# Shaping a nanobody against BsSco

BsSco is a bacterial copper-binding protein of the Sco family. The site considered here consists mostly of strands and loops, where small and hydrophobic side chains lie beside serine and threonine hydroxyls.

Target sequence: MKMKFGFSLLLILLISAGCGSKDVEELSAINQHGEQVSVPKEYAGDYWVADFIFTNCETVCPPMTGNMSRLQAQLQEEGLDIQLVSVSVDPENDTQDKLLAFAENYQPDFEHWDFLTGYSYQDVKEWSIKSFQSPVKKMEDSNQVAHGTSFFLVGPDGNIQETYSGTKADSVTKIVEDLKKLKE

Starting nanobody: QVKLEESGGGSVQTGGSLRLTCAASGRTSDNFTYGWFRQAPGKEREFVSGIGSSPSITGYADSVKGRFTISRDNAKNTVDLQMNSLKPEDTAIYYCAAVLEFPDFNLLSLYAYWGQGTQVTVSS

The predicted pose of the binder on its target:
């Protein structure tokens, strides 16, 4: 009487196939308009591009956010509705109003660009390293936060597809080209 | 995820040269920042040299400037440290470290991936 063991083996294989990974962990946030955002669930079902910023950043954030603005403009030229997500690494200082004022310097289309806060510094520090392998450290005796400068292309299932330099202008072209291929 | 393996360590006389290589494997990226750190017996781990995603962007500790040269080969996923004019004070375990693009090379606590280290011994 061996027929019942065959069904158990098939179930084990199905369970193994379901061990797919999700790189981006859950983060409960609010955007620049005060709206609740659950990352990555809010963006599931399509590709999106993430980076890390803060409003007191004097060095890398201007070129990075300038490149995100150029990316948005080029995606719109290609007819691609791709979500951009800029995650604050200084959430206790970066209020909704500060994020909105920061963002307005870059001519954003807020329909497809969220600026996130509403979590603790410790939460985003842990979330960034676990999800993006991107460390965050608030500097002692300073209003500066050390953070990574990459753009991350995230897939519909919450997995990171590719990383790009956020400070290099040619990353914009590479991201657009990659998205055109992925969405074919 | 990312694995780093150092090679090229060994013993050399004062004034000699060694070339260390760090080989990266796994989910690597051309956008990694790499650093070399070292730890002498009884001392804290210290920054030696770093290289950005742009290979021309490099940094050096004052104690090694002019003697050490960092370079990278993205096709091979390797980072080299050419060490010339070695001194007994350079004796240490040398560690390779990596993190996704990060402008501050010398912030040891921010590196996500570390090698096991390679011993460099400089004799009188």
């Amino acid at each position: 009487m061996k027929m019942k063991f065959g069904f158990s083996l098939l179930l084990i294989l199905l369970i193994s196939a379901g061990c797919g990974s999700k790189d981006v962990e859950e983060l409960s946030a609010i955007n620049q308009h005060g709206e609740q955002v659950s990352v990555p669930k809010e963006y599931a079902g399509d590709y999106w591009v993430a980076d890390f910023i803060f409003t007191n950043c004097e060095t890398v954030c201007p070129p990075m956010t300038g490149n995100m603005s150029r990316l948005q403009a080029q995606l719109q030229e290609e007819g691609l509705d791709i979500q951009l997500v800029s995650v604050s690494v200084d959430p206790e200082n970066d209020t909704q109003d500060k994020l909105l004022a920061f963002a307005e310097n870059y001519q954003p289309d807020f329909e497809h660009w969220d600026f996130l806060t509403g979590y603790s510094y410790q939460d985003v520090k842990e979330w960034s390293i676990k999800s993006f392998q991107s460390p965050v450290k608030k500097m002692e005796d300073s209003n500066q936060v050390a953070h990574g400068t990459s753009f991350f292309l995230v897939g519909p299932d919450g997995n990171i597809q590719e990383t790009y330099s956020g400070t290099k202008a040619d990353s914009v072209t590479k991201i657009v080209e990659d998205l055109k291929k992925l969405k074919e | 995820q990312v694995k780093l393996e150092e090679s090229g360590g060994g013993s050399v006389q004062t004034g000699g040269s060694l070339r260390l290589t760090c080989a990266a494997s796994g989910r690597t990226s051309d956008n990694f920042t790499y650093g070399w750190f070292r730890q002498a017996p009884g001392k804290e781990r210290e920054f030696v040299s770093g290289i950005g995603s742009s290979p021309s962007i490099t940094g050096y500790a004052d104690s090694v400037k002019g003697r050490f040269t960092i370079s990278r080969d993205n096709a091979k996923n390797t980072v080299d440290l050419q060490m010339n004019s070695l001194k007994p004070e350079d004796t240490a375990i040398y560690y390779c470290a990596a993190v996704l693009e990060f402008p501050d090379f010398n912030l040891l606590s921010l590196y996500a991936y570390w090698g096991q280290g390679t011993q460099v011994t400089v004799s009188s």

All structures were predicted, and every binding outcome was computed from them, not measured. Residues are numbered sequentially along each chain, not by an antibody scheme. Each step mutated the template, meaning the best nanobody so far. The starting design had no reliable placement on BsSco.

## CDR3 and its neighbouring loops

Step 1 put alanine in place of Val99 and histidine in place of Glu101, and the nanobody was predicted to bind worse. CDR3 lost hydrophobic bulk and a negative charge, but neither design was placed reliably enough to explain the result.

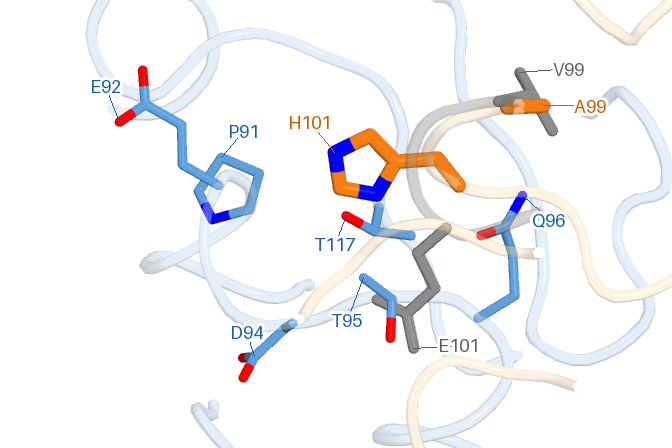
Ala99 and His101 (orange) and the old side chains (gray) near target Pro91, Glu92 and Asp94 (blue), with the old binder laid onto the new pose. These views use one predicted model apiece and draw its polar contacts as dashes; some don't hold up in repeat predictions, and the text doesn't count them.

With glycine in place of Asp104 and tyrosine in place of Ser109, step 2 came out behind in the prediction. Glycine tends to loosen a loop and tyrosine adds bulk, but the placement remained too uncertain to interpret.

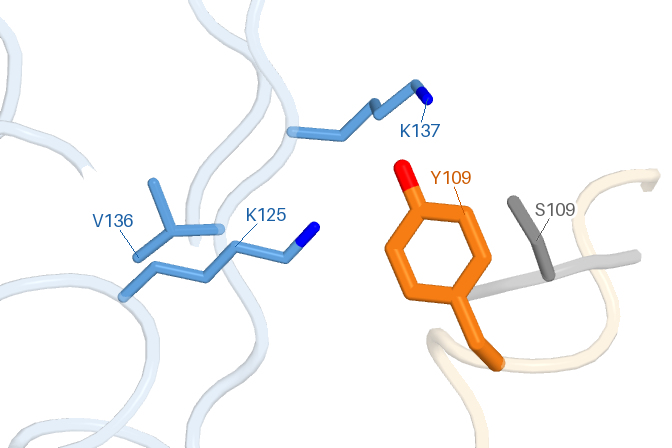
Tyrosine in place of Ser109, near target Lys125, Val136 and Lys137.

Step 3 tried aspartate in place of Asn31 in CDR1 and arginine in place of Leu110 in CDR3, and predicted binding was weaker. Both mutations added charged groups, for which no partners could be confidently assigned.

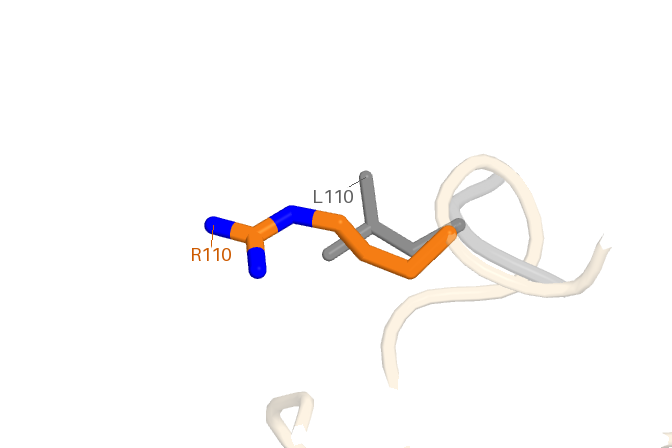
Arginine in place of Leu110, with the old binder laid onto the new pose and no target residue close enough to draw.

In step 4, aspartate in place of Ser54 in CDR2 and tryptophan in place of Asp104 left predicted binding essentially unchanged. Contacts could now be read: the indole lay against target Ala146 and His147, and Asp54 grazed target Lys168. The starting design nevertheless remained the template.

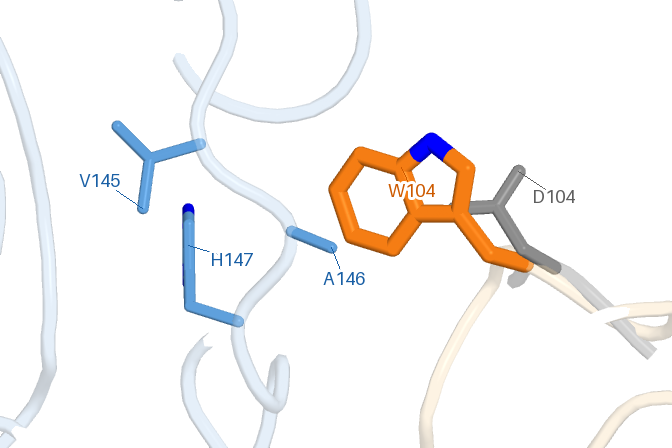
Tryptophan in place of Asp104, beside target Val145, Ala146 and His147.

## CDR3 and the surface from target Gln133 to Phe152

Step 5 made a single mutation, leucine in place of Ala112, and the nanobody was predicted to bind far more tightly. The complex now had a well-defined arrangement, with Leu112 resting against target Gln133. The longer side chain probably reached a surface that alanine's methyl could not, helping to seat CDR3. This design became the template.

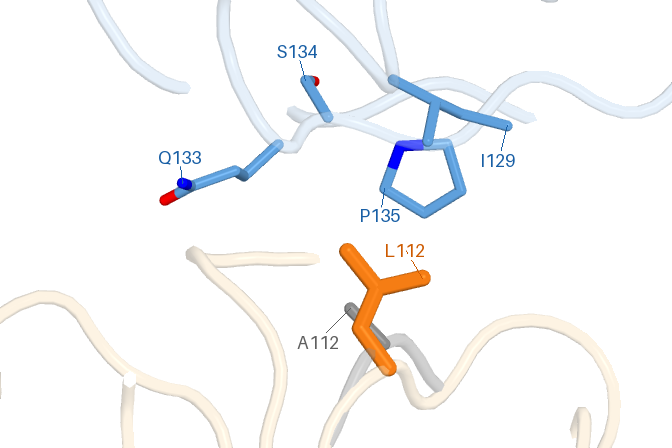
Leucine in place of Ala112, with target Ile129, Gln133, Ser134 and Pro135.

Isoleucine in place of Leu100 and asparagine in place of Phe102 put step 6 far behind in the prediction. In the template, Leu100 met target Phe152, while the Phe102 ring lay against target Pro135, Ala146, His147 and Gly148. The variant lost its reliable placement. A small amide seemed a poor substitute for that ring, although the isoleucine may also have contributed.

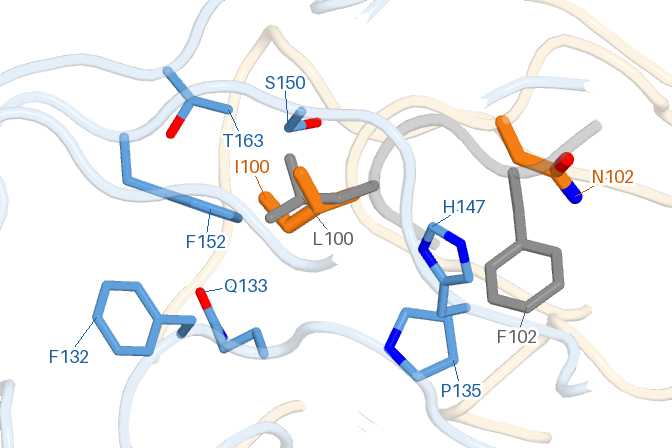
Isoleucine in place of Leu100 and asparagine in place of Phe102, with target Pro135, His147 and Phe152.

Step 7 paired lysine in place of Ser54 with isoleucine in place of Leu100, and was predicted to bind much worse. Ser54 had hydrogen-bonded to target Lys168; Lys54 merely lay against it, bringing like charges together. Ile100 touched target Ser134, Phe152 and Thr163. Elsewhere, binder Arg27 gained a salt bridge to target Asp23, and binder Asn31 a hydrogen bond to the Thr163 backbone. Repulsion, or isoleucine's branching near the backbone, may have outweighed these gains.

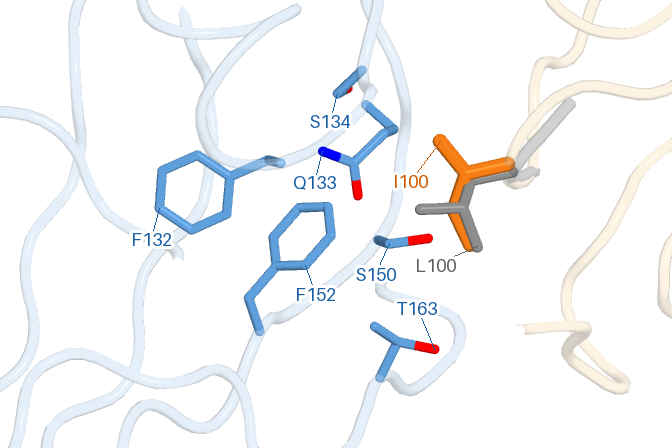
Isoleucine in place of Leu100, among target Ser134, Phe152 and Thr163.

Much weaker binding was predicted for step 8, which carried arginine in place of Glu101 and isoleucine in place of Leu110. Glu101 had paired backbone to backbone with target Thr149 and also hydrogen-bonded to Thr149 and Ser165, while Leu110 had leaned on target Pro135 and Lys137. No dependable placement survived. Arginine, a long hydrogen-bond donor, plausibly fitted badly where an acceptor had been, but it was not tested alone.

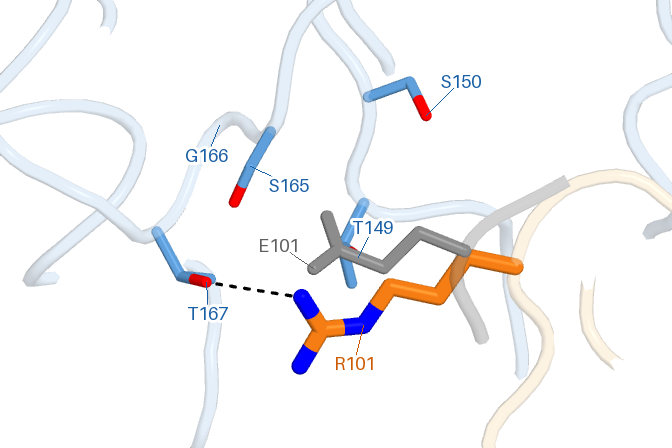
Arginine in place of Glu101, near target Thr149, Ser165 and Thr167.

## CDR1, CDR2 and the flank of CDR3

Step 9 introduced isoleucine in place of Ser53 and glutamate in place of Asp104, and came out ahead in the prediction. Ser53 had only brushed target Ser165 and Lys168, whereas Ile53 packed against that lysine, perhaps using its aliphatic stem. Glu104, like the aspartate, hardly reached target Ala146, and binder Glu101 gained a hydrogen bond to target Thr167. Both mutations were carried forward, their separate contributions unknown.

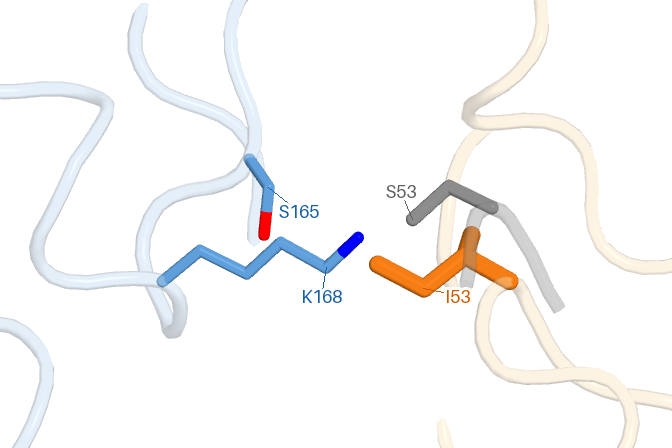
Isoleucine in place of Ser53, beside target Ser165 and Lys168.

With leucine in place of Asn31 and valine in place of Leu110, step 10 was predicted to bind better. Asn31 had skimmed target Thr163, Tyr164 and Ser165; Leu31 settled on Thr163, whose methyl group could suit a nonpolar partner. Val110 kept target Pro135 but gave up Lys137, and binder Ser109 lost its hydrogen bond to that lysine. Glu104 now packed against target Ala146. The new packing apparently outweighed the losses, and both mutations entered the template.

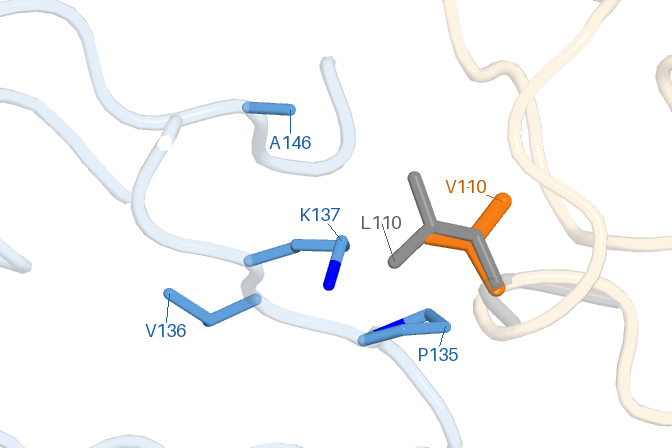
Valine in place of Leu110, with target Pro135, Lys137 and Ala146.

## Around target Pro135 and Ala146

In step 11, tryptophan in place of Phe102 and valine in place of Leu107 made predicted binding much weaker. Trp102 kept the phenylalanine's partners, while position 107 traded target Met139 for Lys137. Binder Pro103 lost its packing on target Thr149, as did Glu104 on target Ala146. The larger ring, the shorter valine or both may have shifted the loop.

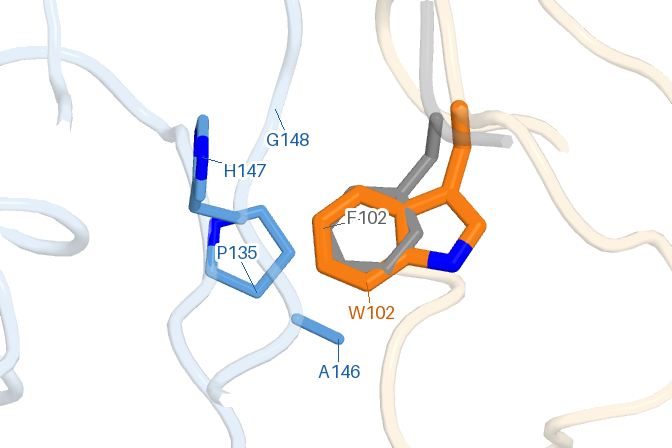
Tryptophan in place of Phe102, against target Pro135, Ala146, His147 and Gly148.

Step 12 put aspartate in place of Phe102 and tyrosine in place of Leu107, and fell far behind in the prediction. The template's ring packing and its Leu107 contact with target Met139 gave way to an uncertain placement. Burying a carboxylate where a phenyl ring had been was probably costly, though the tyrosine's share was unknown.

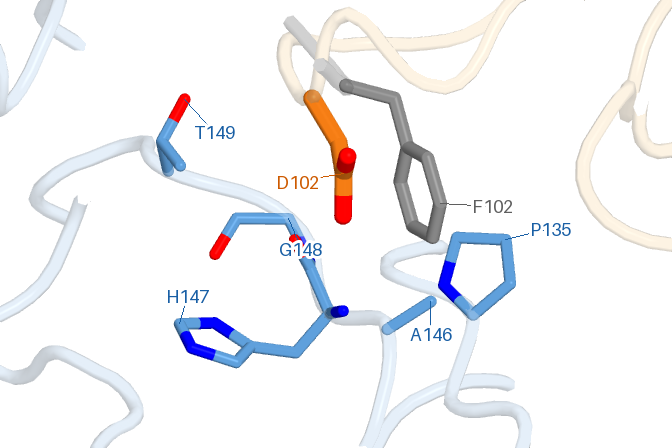
Aspartate in place of Phe102, near target Pro135, Ala146 and His147, with the variant laid onto the earlier design's pose.

Step 13, with glutamine in place of Thr28 in CDR1 and leucine back in place of Val110, was predicted to bind more weakly. Thr28 had scarcely met target Thr163; Gln28 packed against it and hydrogen-bonded to its backbone and to target Glu162. Leu110 rested on target Pro135, as valine had. These contacts did not explain the decline.

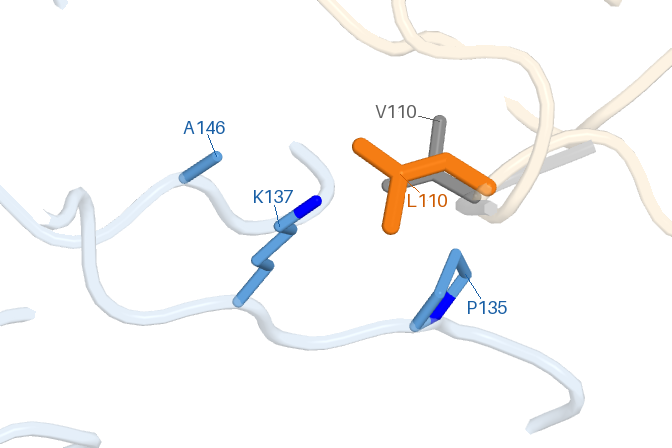
Leucine in place of Val110, with target Pro135, Lys137 and Ala146.

## CDR3 along target Thr149, Phe152 and Ser165

Histidine in place of Glu101 and tyrosine in place of Phe102 gave step 14 far worse predicted binding. His101 preserved the hydrogen bonds to target Thr149, Ser165 and Thr167, with further backbone bonding to Thr149. Tyr102 retained the ring packing and bonded to the backbone of target Pro135, Ala146 and His147. The contacts alone offered no explanation; losing the carboxylate or stripping water from the new hydroxyl may have been expensive.

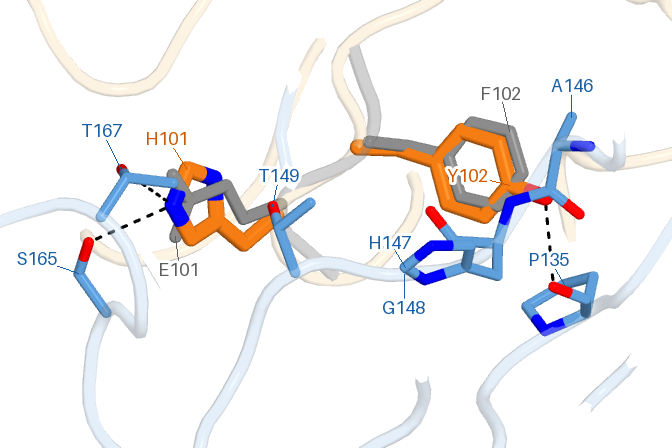
Histidine in place of Glu101 and tyrosine in place of Phe102, with target Pro135, His147, Thr149 and Ser165.

Step 15 tried phenylalanine in place of Glu101 and leucine in place of Pro103, and was predicted to bind far more weakly. Pro103 had sat against target Val60 and Thr149, and the variant could not be placed with confidence. Removing the glutamate's hydrogen-bonding side chain along with proline's backbone restraint plausibly unsettled the loop.

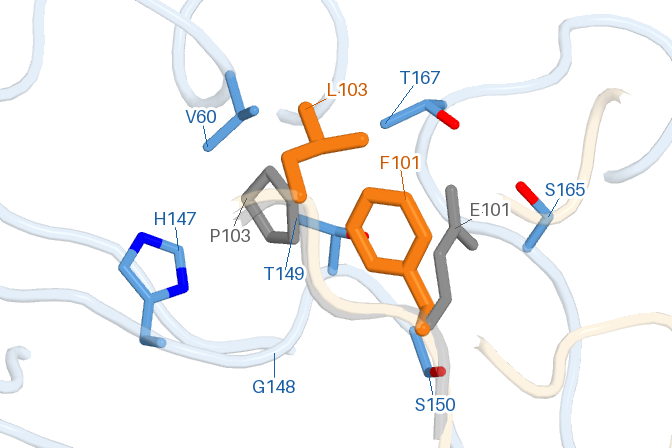
Phenylalanine in place of Glu101 and leucine in place of Pro103, near target Val60, Thr149 and Ser165, with the variant laid onto the earlier design's pose.

With aspartate in place of Glu101 and phenylalanine in place of Pro103, step 16 came out behind in the prediction. The shorter acid kept its hydrogen bonds to target Thr149 and Ser165, but lost the Thr167 bond and the packing on Ser165. Phe103 touched target Thr59 and Val60, leaving Thr149. Retaining a carboxylate may have made this loss smaller than those of the other variants at position 101.

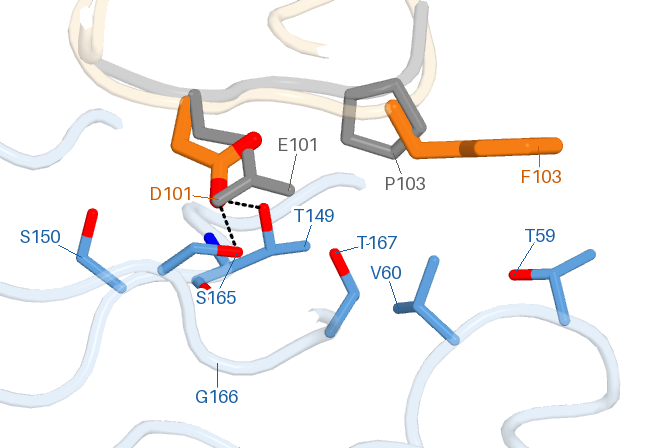
Aspartate in place of Glu101 and phenylalanine in place of Pro103, with target Thr59, Val60, Thr149 and Ser165.

Step 17 placed methionine in place of Leu100 and valine in place of Leu112, and the nanobody was predicted to bind much worse. Met100 kept target Thr163 but lost Phe152. Leu112 had packed against target Gln133 and Pro135, whereas valine only grazed these and Ile129. Binder Leu107 gained contact with target Lys137, but that apparently could not offset looser packing near both ends of CDR3.

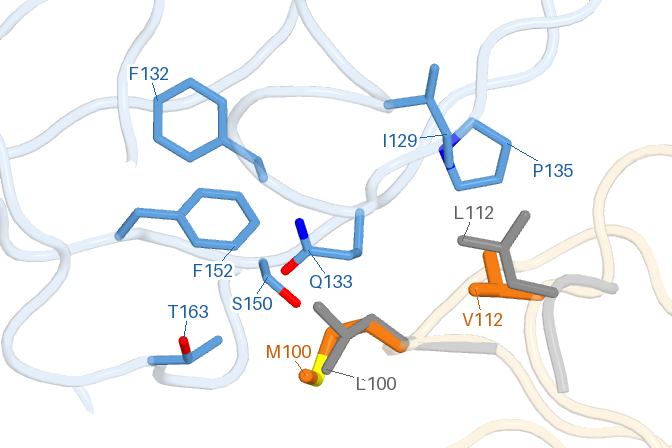
Methionine in place of Leu100 and valine in place of Leu112, with target Gln133, Pro135, Phe152 and Thr163.

## The whole interface

The best design was the template from step 10, carrying Leu31, Ile53, Glu104, Val110 and Leu112. It was predicted to bind far more tightly than the start, with a confidently modelled interface.

Its sequence: QVKLEESGGGSVQTGGSLRLTCAASGRTSDLFTYGWFRQAPGKEREFVSGIGISPSITGYADSVKGRFTISRDNAKNTVDLQMNSLKPEDTAIYYCAAVLEFPEFNLLSVYLYWGQGTQVTVSS

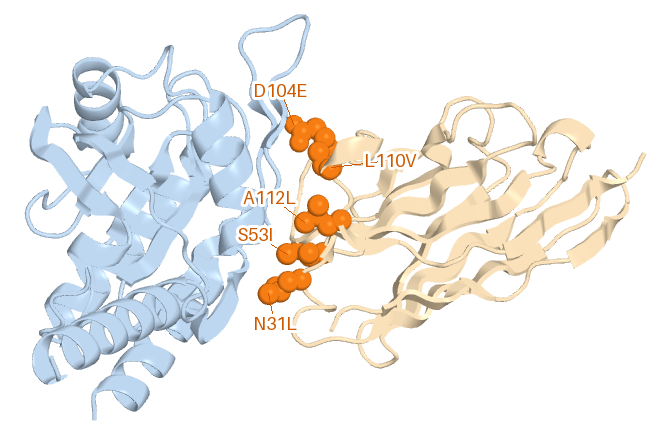
The whole final complex, with BsSco pale blue, the nanobody pale orange and side chains that differ from the start as orange spheres.

The predictions favored an interface carried by CDR3. The clearest preference, and the only one isolated by a single mutation, was leucine at 112, long enough to reach target Gln133 and Pro135. Paired mutations pointed to leucine at 100 against target Phe152 and Thr163, glutamate at 101 among target Thr149, Ser165 and Thr167, phenylalanine at 102 between target Pro135 and Ala146 to Gly148, and proline at 103 against target Val60 and Thr149.

Around that core, the favored design used aliphatic side chains: Leu31, Ile53, Leu107 and Val110, on target Thr163, Lys168, Met139 and Pro135 respectively. The predictions argued against shortening residue 112, replacing Leu100, removing the acid at 101, making residue 102 larger or more polar, and perhaps putting a positive charge beside target Lys168. Extra hydrogen bonds did not rescue designs in which the core had been altered.